# Side-chain swaps in a minibinder against a DUF2147 protein

Target, a DUF2147 domain-containing protein from Chitinophagaceae: MKALLVSFAILTSAIAATAQDAAVGKWWTPKRDGQIEVFKATSGKYFGKLIWGKTPGKKDEKNPDPALRSRDLVGINLFTGFAYDADDKEWVDGKIYDPTSGKTYSCKLWLTDNNKVMNVRGYIGFSLLGRTEKFSRVE

Starting minibinder, 91 residues: SFEAEVAEITAEFTPAEREAVKRLAAYVRRLIDALIAAERKELGGGSEAVEKYLAELKAEMMEEWEEELKRELAKLQKRKRAAKKASGGNN

Here is the predicted structure of the unmutated complex.
Amino acid sequence: MKALLVSFAILTSAIAATAQDAAVGKWWTPKRDGQIEVFKATSGKYFGKLIWGKTPGKKDEKNPDPALRSRDLVGINLFTGFAYDADDKEWVDGKIYDPTSGKTYSCKLWLTDNNKVMNVRGYIGFSLLGRTEKFSRVE
Amino acid sequence: SFEAEVAEITAEFTPAEREAVKRLAAYVRRLIDALIAAERKELGGGSEAVEKYLAELKAEMMEEWEEELKRELAKLQKRKRAAKKASGGNN
Repeated sequence: MKALLVSFAILTSAIAATAQDAAVGKWWTPKRDGQIEVFKATSGKYFGKLIWGKTPGKKDEKNPDPALRSRDLVGINLFTGFAYDADDKEWVDGKIYDPTSGKTYSCKLWLTDNNKVMNVRGYIGFSLLGRTEKFSRVE
Repeated sequence: SFEAEVAEITAEFTPAEREAVKRLAAYVRRLIDALIAAERKELGGGSEAVEKYLAELKAEMMEEWEEELKRELAKLQKRKRAAKKASGGNN
């Protein structure tokens, strides 16, 4: 009885402690040609780093800054500066960099399918003019 | 339909708020039309392939914004219900 109560409390505490960090972890891109690792920085903001890509050594050749065009895509942040919104259970006010176009968009994200799907909405101006892409959690 | 779904989500909104939603939807539709017109101009409209591409692009943009509007309105609906409950216990 005592061990069961402690086990239940540990489980419920772990769930509560990770509520705002549910987006943390590794995610497949929609085309499964890359993996992004989402992490919480010391600032309290969330970022996503490209940690693997199907094409080894692919460069950031479309970047608007010529000085950055020779850098590897693997290792750069594609998601930047997301803040957690507890009321709506979303990560908001972020940016997404699309290396295929070299463009950066305003971005928000939310989780569905028992936190296995990350919906990433990039938009211009306001969120009604945008596109939602689905990332899958790496299990 | 989209209009019926919006009407259901906004049933508890004031008449002024429902009118504002209609105006926003009309504005977004005008922006989409303007974006499609600009793309047609860039591509040199008139070919069957270009017009098919533009129709598919427009349909995709319409679906994307309609889904996002419903999602945002559902969030507003939730907030209004929460504020009404809090106001009932107001200090």

The target site combines strands and loops. The strands carry basic K108, R121 and R131, acidic E90 and aromatic W110. The loops supply acidic D88 and a hydrophobic stretch of I124, F126, L128 and L129. The binder faces this surface with helices 2 and 3.

All structures and outcomes here are computed, and none is measured in a lab. Each design is made from, and compared with, the current lead, initially the starting sequence.

## Design 1: E60K, E68L, R71L

The binder is altered by E60K, E68L and R71L in helix 3. E60 forms a salt bridge with target R131, E68 bridges target K108 and R121, and R71 pairs with target E90 while resting on W110. The predicted grip is greatly loosened.

No reliable pose emerges, so new contacts are unknown. Leucine cannot replace either charge pairing, a likely cost, though the swaps cannot be judged separately.

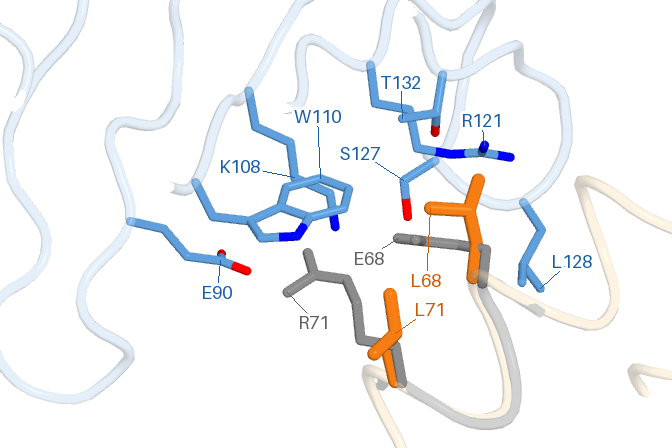
E68L and R71L overlaid on the lead's pose, with old side chains gray, new ones orange, and target residues including E90, K108, W110 and R121 blue. Dashes in these pictures mark polar contacts in a single prediction; the text follows the consensus of the predictions, so the two can differ.

## Design 2: W65V, K75N

Binder W65 lies against target L128, and binder K75 bridges target D88 and E90. With W65V and K75N, the binder ends up binding far worse in the prediction.

Its placement is uncertain. Asparagine is short and neutral, so it probably cannot serve the acidic pair as lysine does, and valine may add a cost because it suits helices poorly.

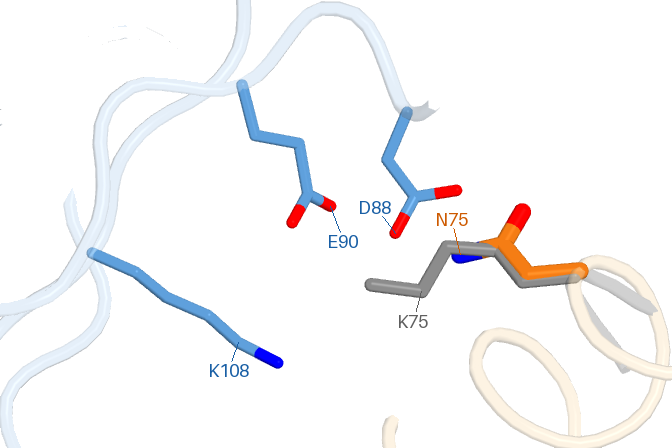
K75N placed on the lead's pose, beside target D88, E90 and K108.

## Design 3: V28F, E60K

V28F enlarges a helix 2 residue that touches target F126, and E60K reverses the charge paired with target R131. The predicted affinity flag reads down.

There is no dependable pose to inspect. Phenylalanine may crowd the hydrophobic loop, but this design cannot separate that from the charge reversal.

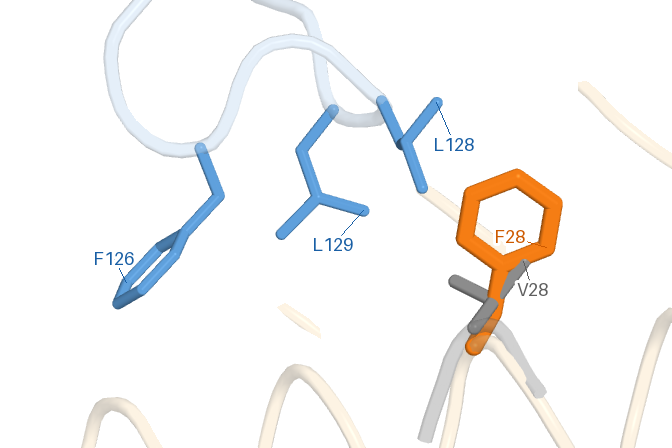
V28F with target F126, L128 and L129.

## Design 4: E68Q, K75E

The binder is altered by E68Q, at the partner of target K108 and R121, and K75E, at the partner of target D88 and E90. Its modelled hold becomes much weaker.

The complex is poorly defined. Glutamine keeps roughly the shape of glutamate without its charge, and E75 would face other acids, so mismatched electrostatics is a plausible cause.

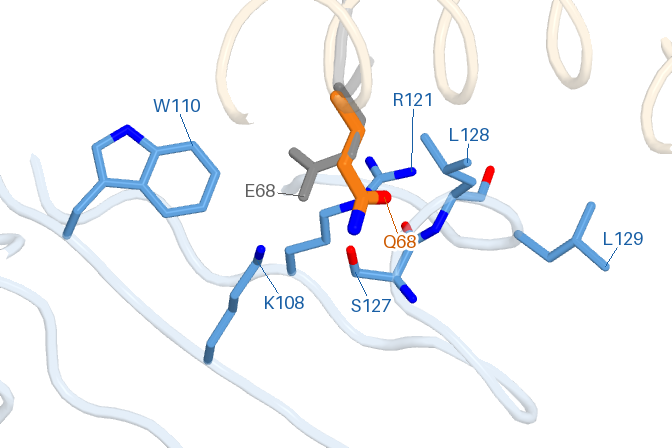
E68Q superposed on the lead's pose, near target K108, R121, S127 and L128.

## Design 5: L35K, E60K, E64D

Binder L35, in helix 2, has no steady target contact. E60 pairs with target R131, while E64 bridges target R121 and hydrogen-bonds to the backbone of T132. With L35K, E60K and E64D, the binder is predicted to bind better.

The shorter D64 keeps the interactions of E64, and neither lysine engages the target steadily. These contacts do not explain the gain, but they suggest that the bridge to target R131 is dispensable. All three swaps enter the current lead.

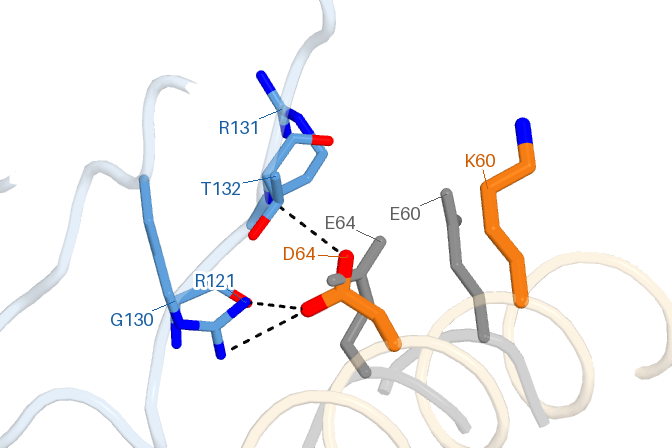
E64D and E60K with target R121, G130, R131 and T132.

## Design 6: E68L, K75Q

E68L replaces the acid that bridges target K108 and R121 and hydrogen-bonds to S127. K75Q replaces the base that rests on target D88 and pairs with E90. Predicted affinity is flagged sharply down.

No trustworthy pose results. Leucine could still offer packing and glutamine hydrogen bonds, but neither supplies the charge that these parts of the target appear to need.

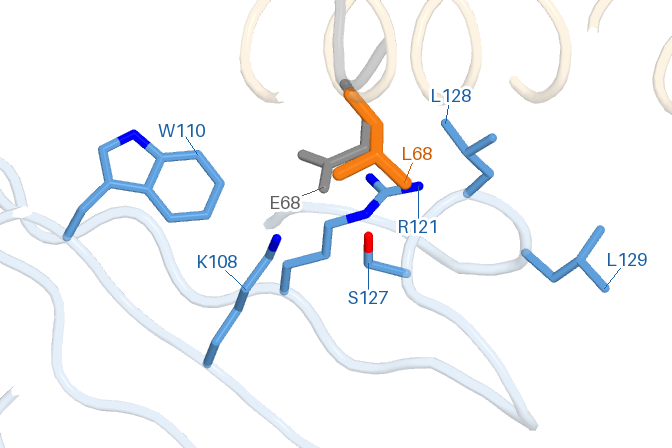
E68L on the lead's pose, with target K108, R121, S127 and L128.

## Design 7: D64Y, E68K

The binder is altered by D64Y and E68K. Both original acids pair with target R121, and E68 also reaches target K108. The computed grip slackens greatly.

New contacts cannot be assigned. Target R121 would lose its acidic partners and meet a lysine and a bulky ring, which suggests repulsion and perhaps crowding.

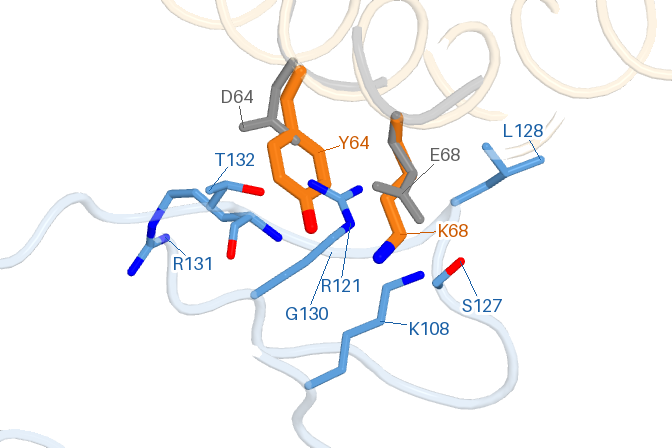
E68K and D64Y overlaid on the lead's pose, near target K108, R121, R131 and T132.

## Design 8: D64Q, L69V, K75E

Binder D64 engages target R121 and T132, L69 leans on target L128, and K75 pairs with target E90. After D64Q, L69V and K75E, expected binding ends up far worse.

The binder has no settled placement. As in design 4, an acid at position 75 would face target D88 and E90. Neutralizing position 64 and shortening position 69 may also contribute.

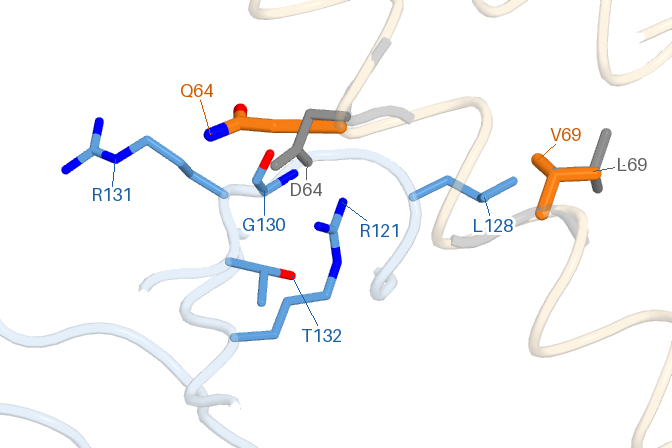
D64Q and L69V set on the lead's pose, with target R121, L128 and T132.

## Design 9: W65S

W65S puts a small polar residue in helix 3, replacing a tryptophan that only grazes target L128 in the current lead. The predicted affinity flag reads up.

Serine also just brushes target L128, so the gain belongs to this swap but is unexplained by the contacts. Possibly a large ring that contributes little packing hinders the helix from settling against the loop. S65 is carried forward.

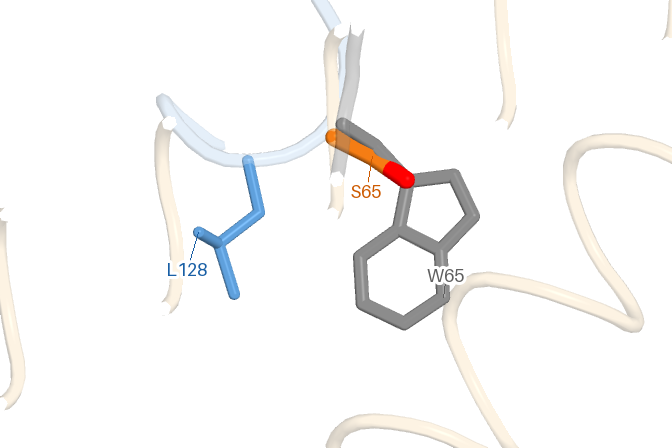
W65S beside target L128.

## Design 10: L31V, E68W, R71T

The binder is altered by L31V, E68W and R71T. L31, in helix 2, sits against target F126 and L129, E68 bridges target K108 and R121, and R71 meets target E90 and W110. The predicted hold is loosened severely.

The pose is unresolved. Tryptophan brings bulk without charge, while valine and threonine have less reach than the residues they replace, so both pairing and packing probably suffer.

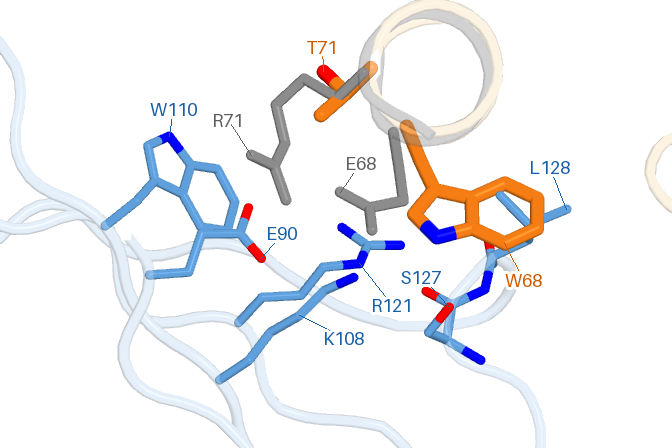
E68W and R71T on the lead's pose, among target E90, K108, W110 and R121.

## Design 11: E68A, L69I

Binder E68 and L69 both touch target L128, and E68 also pairs with target K108 and R121. With E68A and L69I, modelled binding ends up much worse.

No clear pose is found. Alanine is too small for a clash to be likely, which points toward the missing carboxylate, although the branching of isoleucine may matter too.

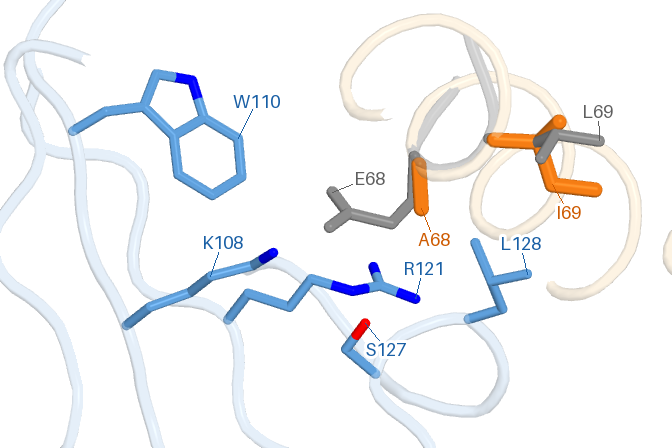
E68A and L69I superposed on the lead's pose, with target K108, R121 and L128.

## Design 12: I32F, E68R, L69F

I32F enlarges a helix 2 residue that skims target L129, E68R reverses the charge facing target K108 and R121, and L69F enlarges a neighbour of target L128. Computed affinity is flagged steeply down.

The placement is too uncertain to give contacts. Arginine would probably be repelled by the basic pair, and the added aromatic surface does not make up for whatever is lost.

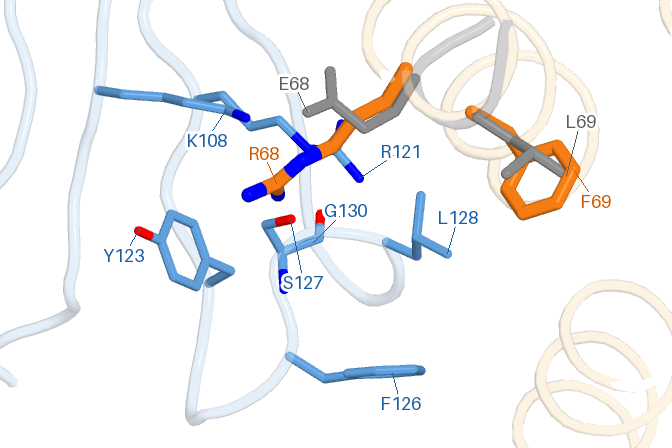
E68R and L69F overlaid on the lead's pose, near target K108, R121, F126 and L128.

## Design 13: R71V, K75T

The binder is altered by R71V and K75T. R71 bridges target E90 and lies on W110, while K75 bridges target D88 and E90. The expected grip weakens greatly.

No reliable pose remains, even with binder E68 intact. The long basic side chains therefore seem important in their own right, though two β-branched replacements could also destabilize the helix.

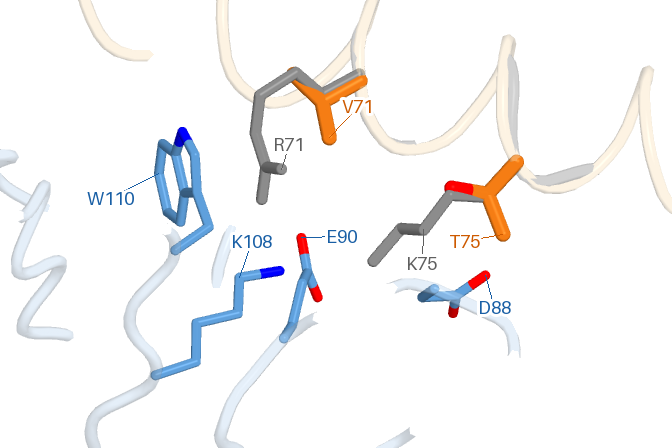
R71V and K75T on the lead's pose, with target D88, E90, K108 and W110.

## Design 14: K35L, S87K

Neither binder K35, in helix 2, nor binder S87, near the end of helix 3, touches the target steadily. With K35L, which restores the starting leucine, and S87K, predicted binding ends up far better.

L35 lightly touches target I124 and L129, while binder K87 makes no lasting contact. Elsewhere, binder L57 and K60 now lie against target R131, and K60 hydrogen-bonds to the backbone of target T132. Binder Y27 loses its packing against target F126.

Leucine may suit the edge of the hydrophobic loop better than lysine and let the helices seat differently, but its effect is not isolated from S87K. Both swaps join the current lead.

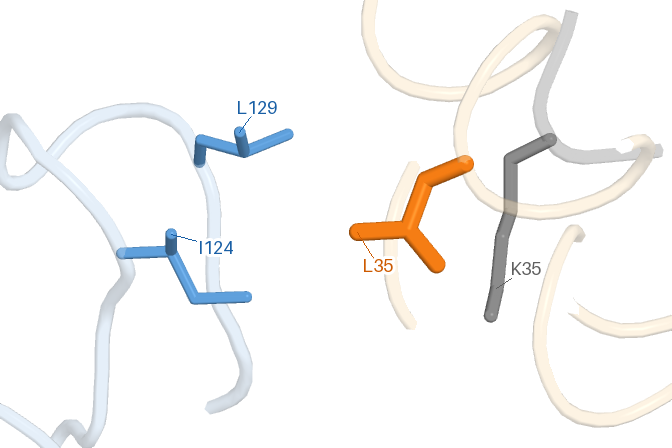
K35L with target I124 and L129.

## Design 15: S65Y, E68S

S65Y replaces a serine that now hydrogen-bonds to the backbone of target L128. E68S shortens and neutralizes the partner of target K108, R121 and S127. The predicted affinity flag reads strongly down.

Both new residues rest on target L128, but their predecessors' polar interactions are gone. Binder D64 regains a bridge to target R121, while binder V28 parts from target L128, and binder L57 and K60 stop packing against target R131. Contact with the loop apparently cannot replace the polar network.

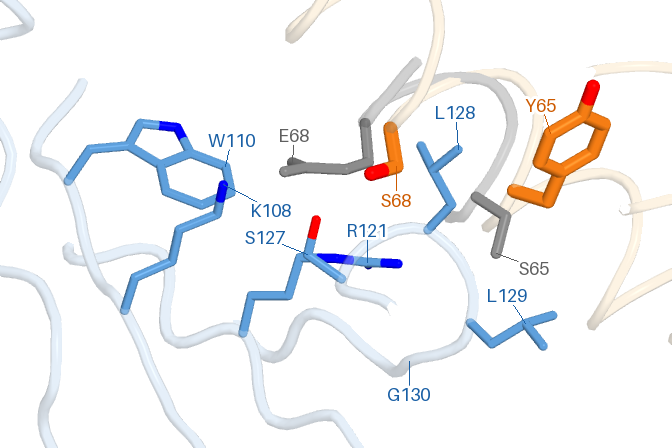
E68S and S65Y with target K108, R121, S127 and L128.

## Design 16: S65L, E68Y, K75N

The binder is altered by S65L, E68Y and K75N. S65 bonds to the backbone of target L128, E68 bridges target K108 and R121, and K75 pairs with target E90. The modelled grip is loosened greatly.

None of the new residues holds a steady contact. Binder K60 and M61 also lose their packing with target R131, as does binder L69 with target L128. Removing these polar anchors together probably displaces helix 3.

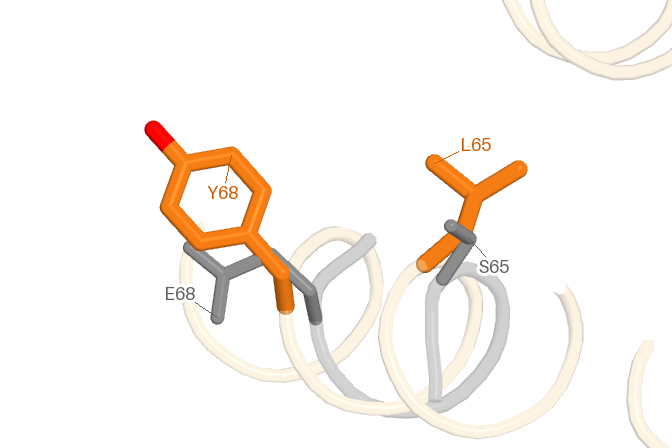
E68Y and S65L with the lead laid onto the variant's pose, and no target residue near enough to draw.

## The best design and what the target wants

Design 14 is the best overall, with a confident predicted interface and a ranking far above the start. Its net swaps are E60K, E64D, W65S and S87K.

Final sequence: SFEAEVAEITAEFTPAEREAVKRLAAYVRRLIDALIAAERKELGGGSEAVEKYLAELKAKMMEDSEEELKRELAKLQKRKRAAKKAKGGNN

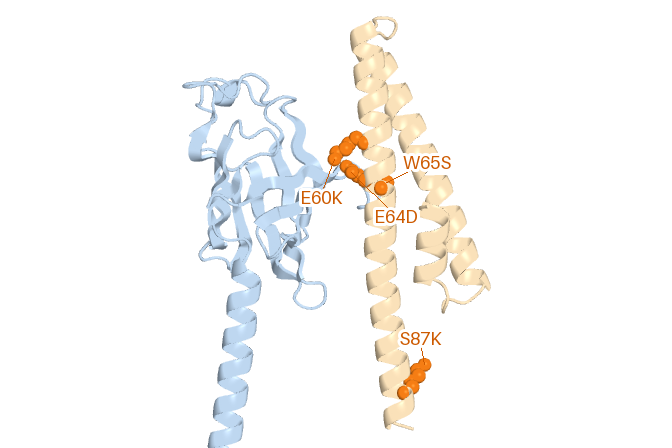
The whole complex, with the target pale blue, the binder pale orange, and side chains that differ from the start as orange spheres.

The predictions favor matched charges along helix 3. Binder E68 is central, bridging target K108 and R121 and hydrogen-bonding to S127. Every design that replaces it fares far worse, although each also carries other swaps. Long basic residues suit binder positions 71 and 75, which face target D88, E90 and W110. Binder E72 and R79 pair with target K108 and D88 respectively, but are never varied.

Around the target's hydrophobic loop, the favored design keeps aliphatic side chains at binder positions 24, 28, 31, 35, 61 and 69. At position 65, serine is preferred to tryptophan and can reach the backbone of target L128. Binder L57, K60 and D64 lie against target R131, with K60 and D64 bonding to the backbone of target T132, so no salt bridge to R131 seems necessary.

The predictions argue against neutralizing or reversing the charges at binder positions 68, 71 and 75. More tentatively, since those swaps come only in combinations, they disfavor losing the acid at 64, replacing the leucine at 69, and adding aromatic bulk at 28 or 32.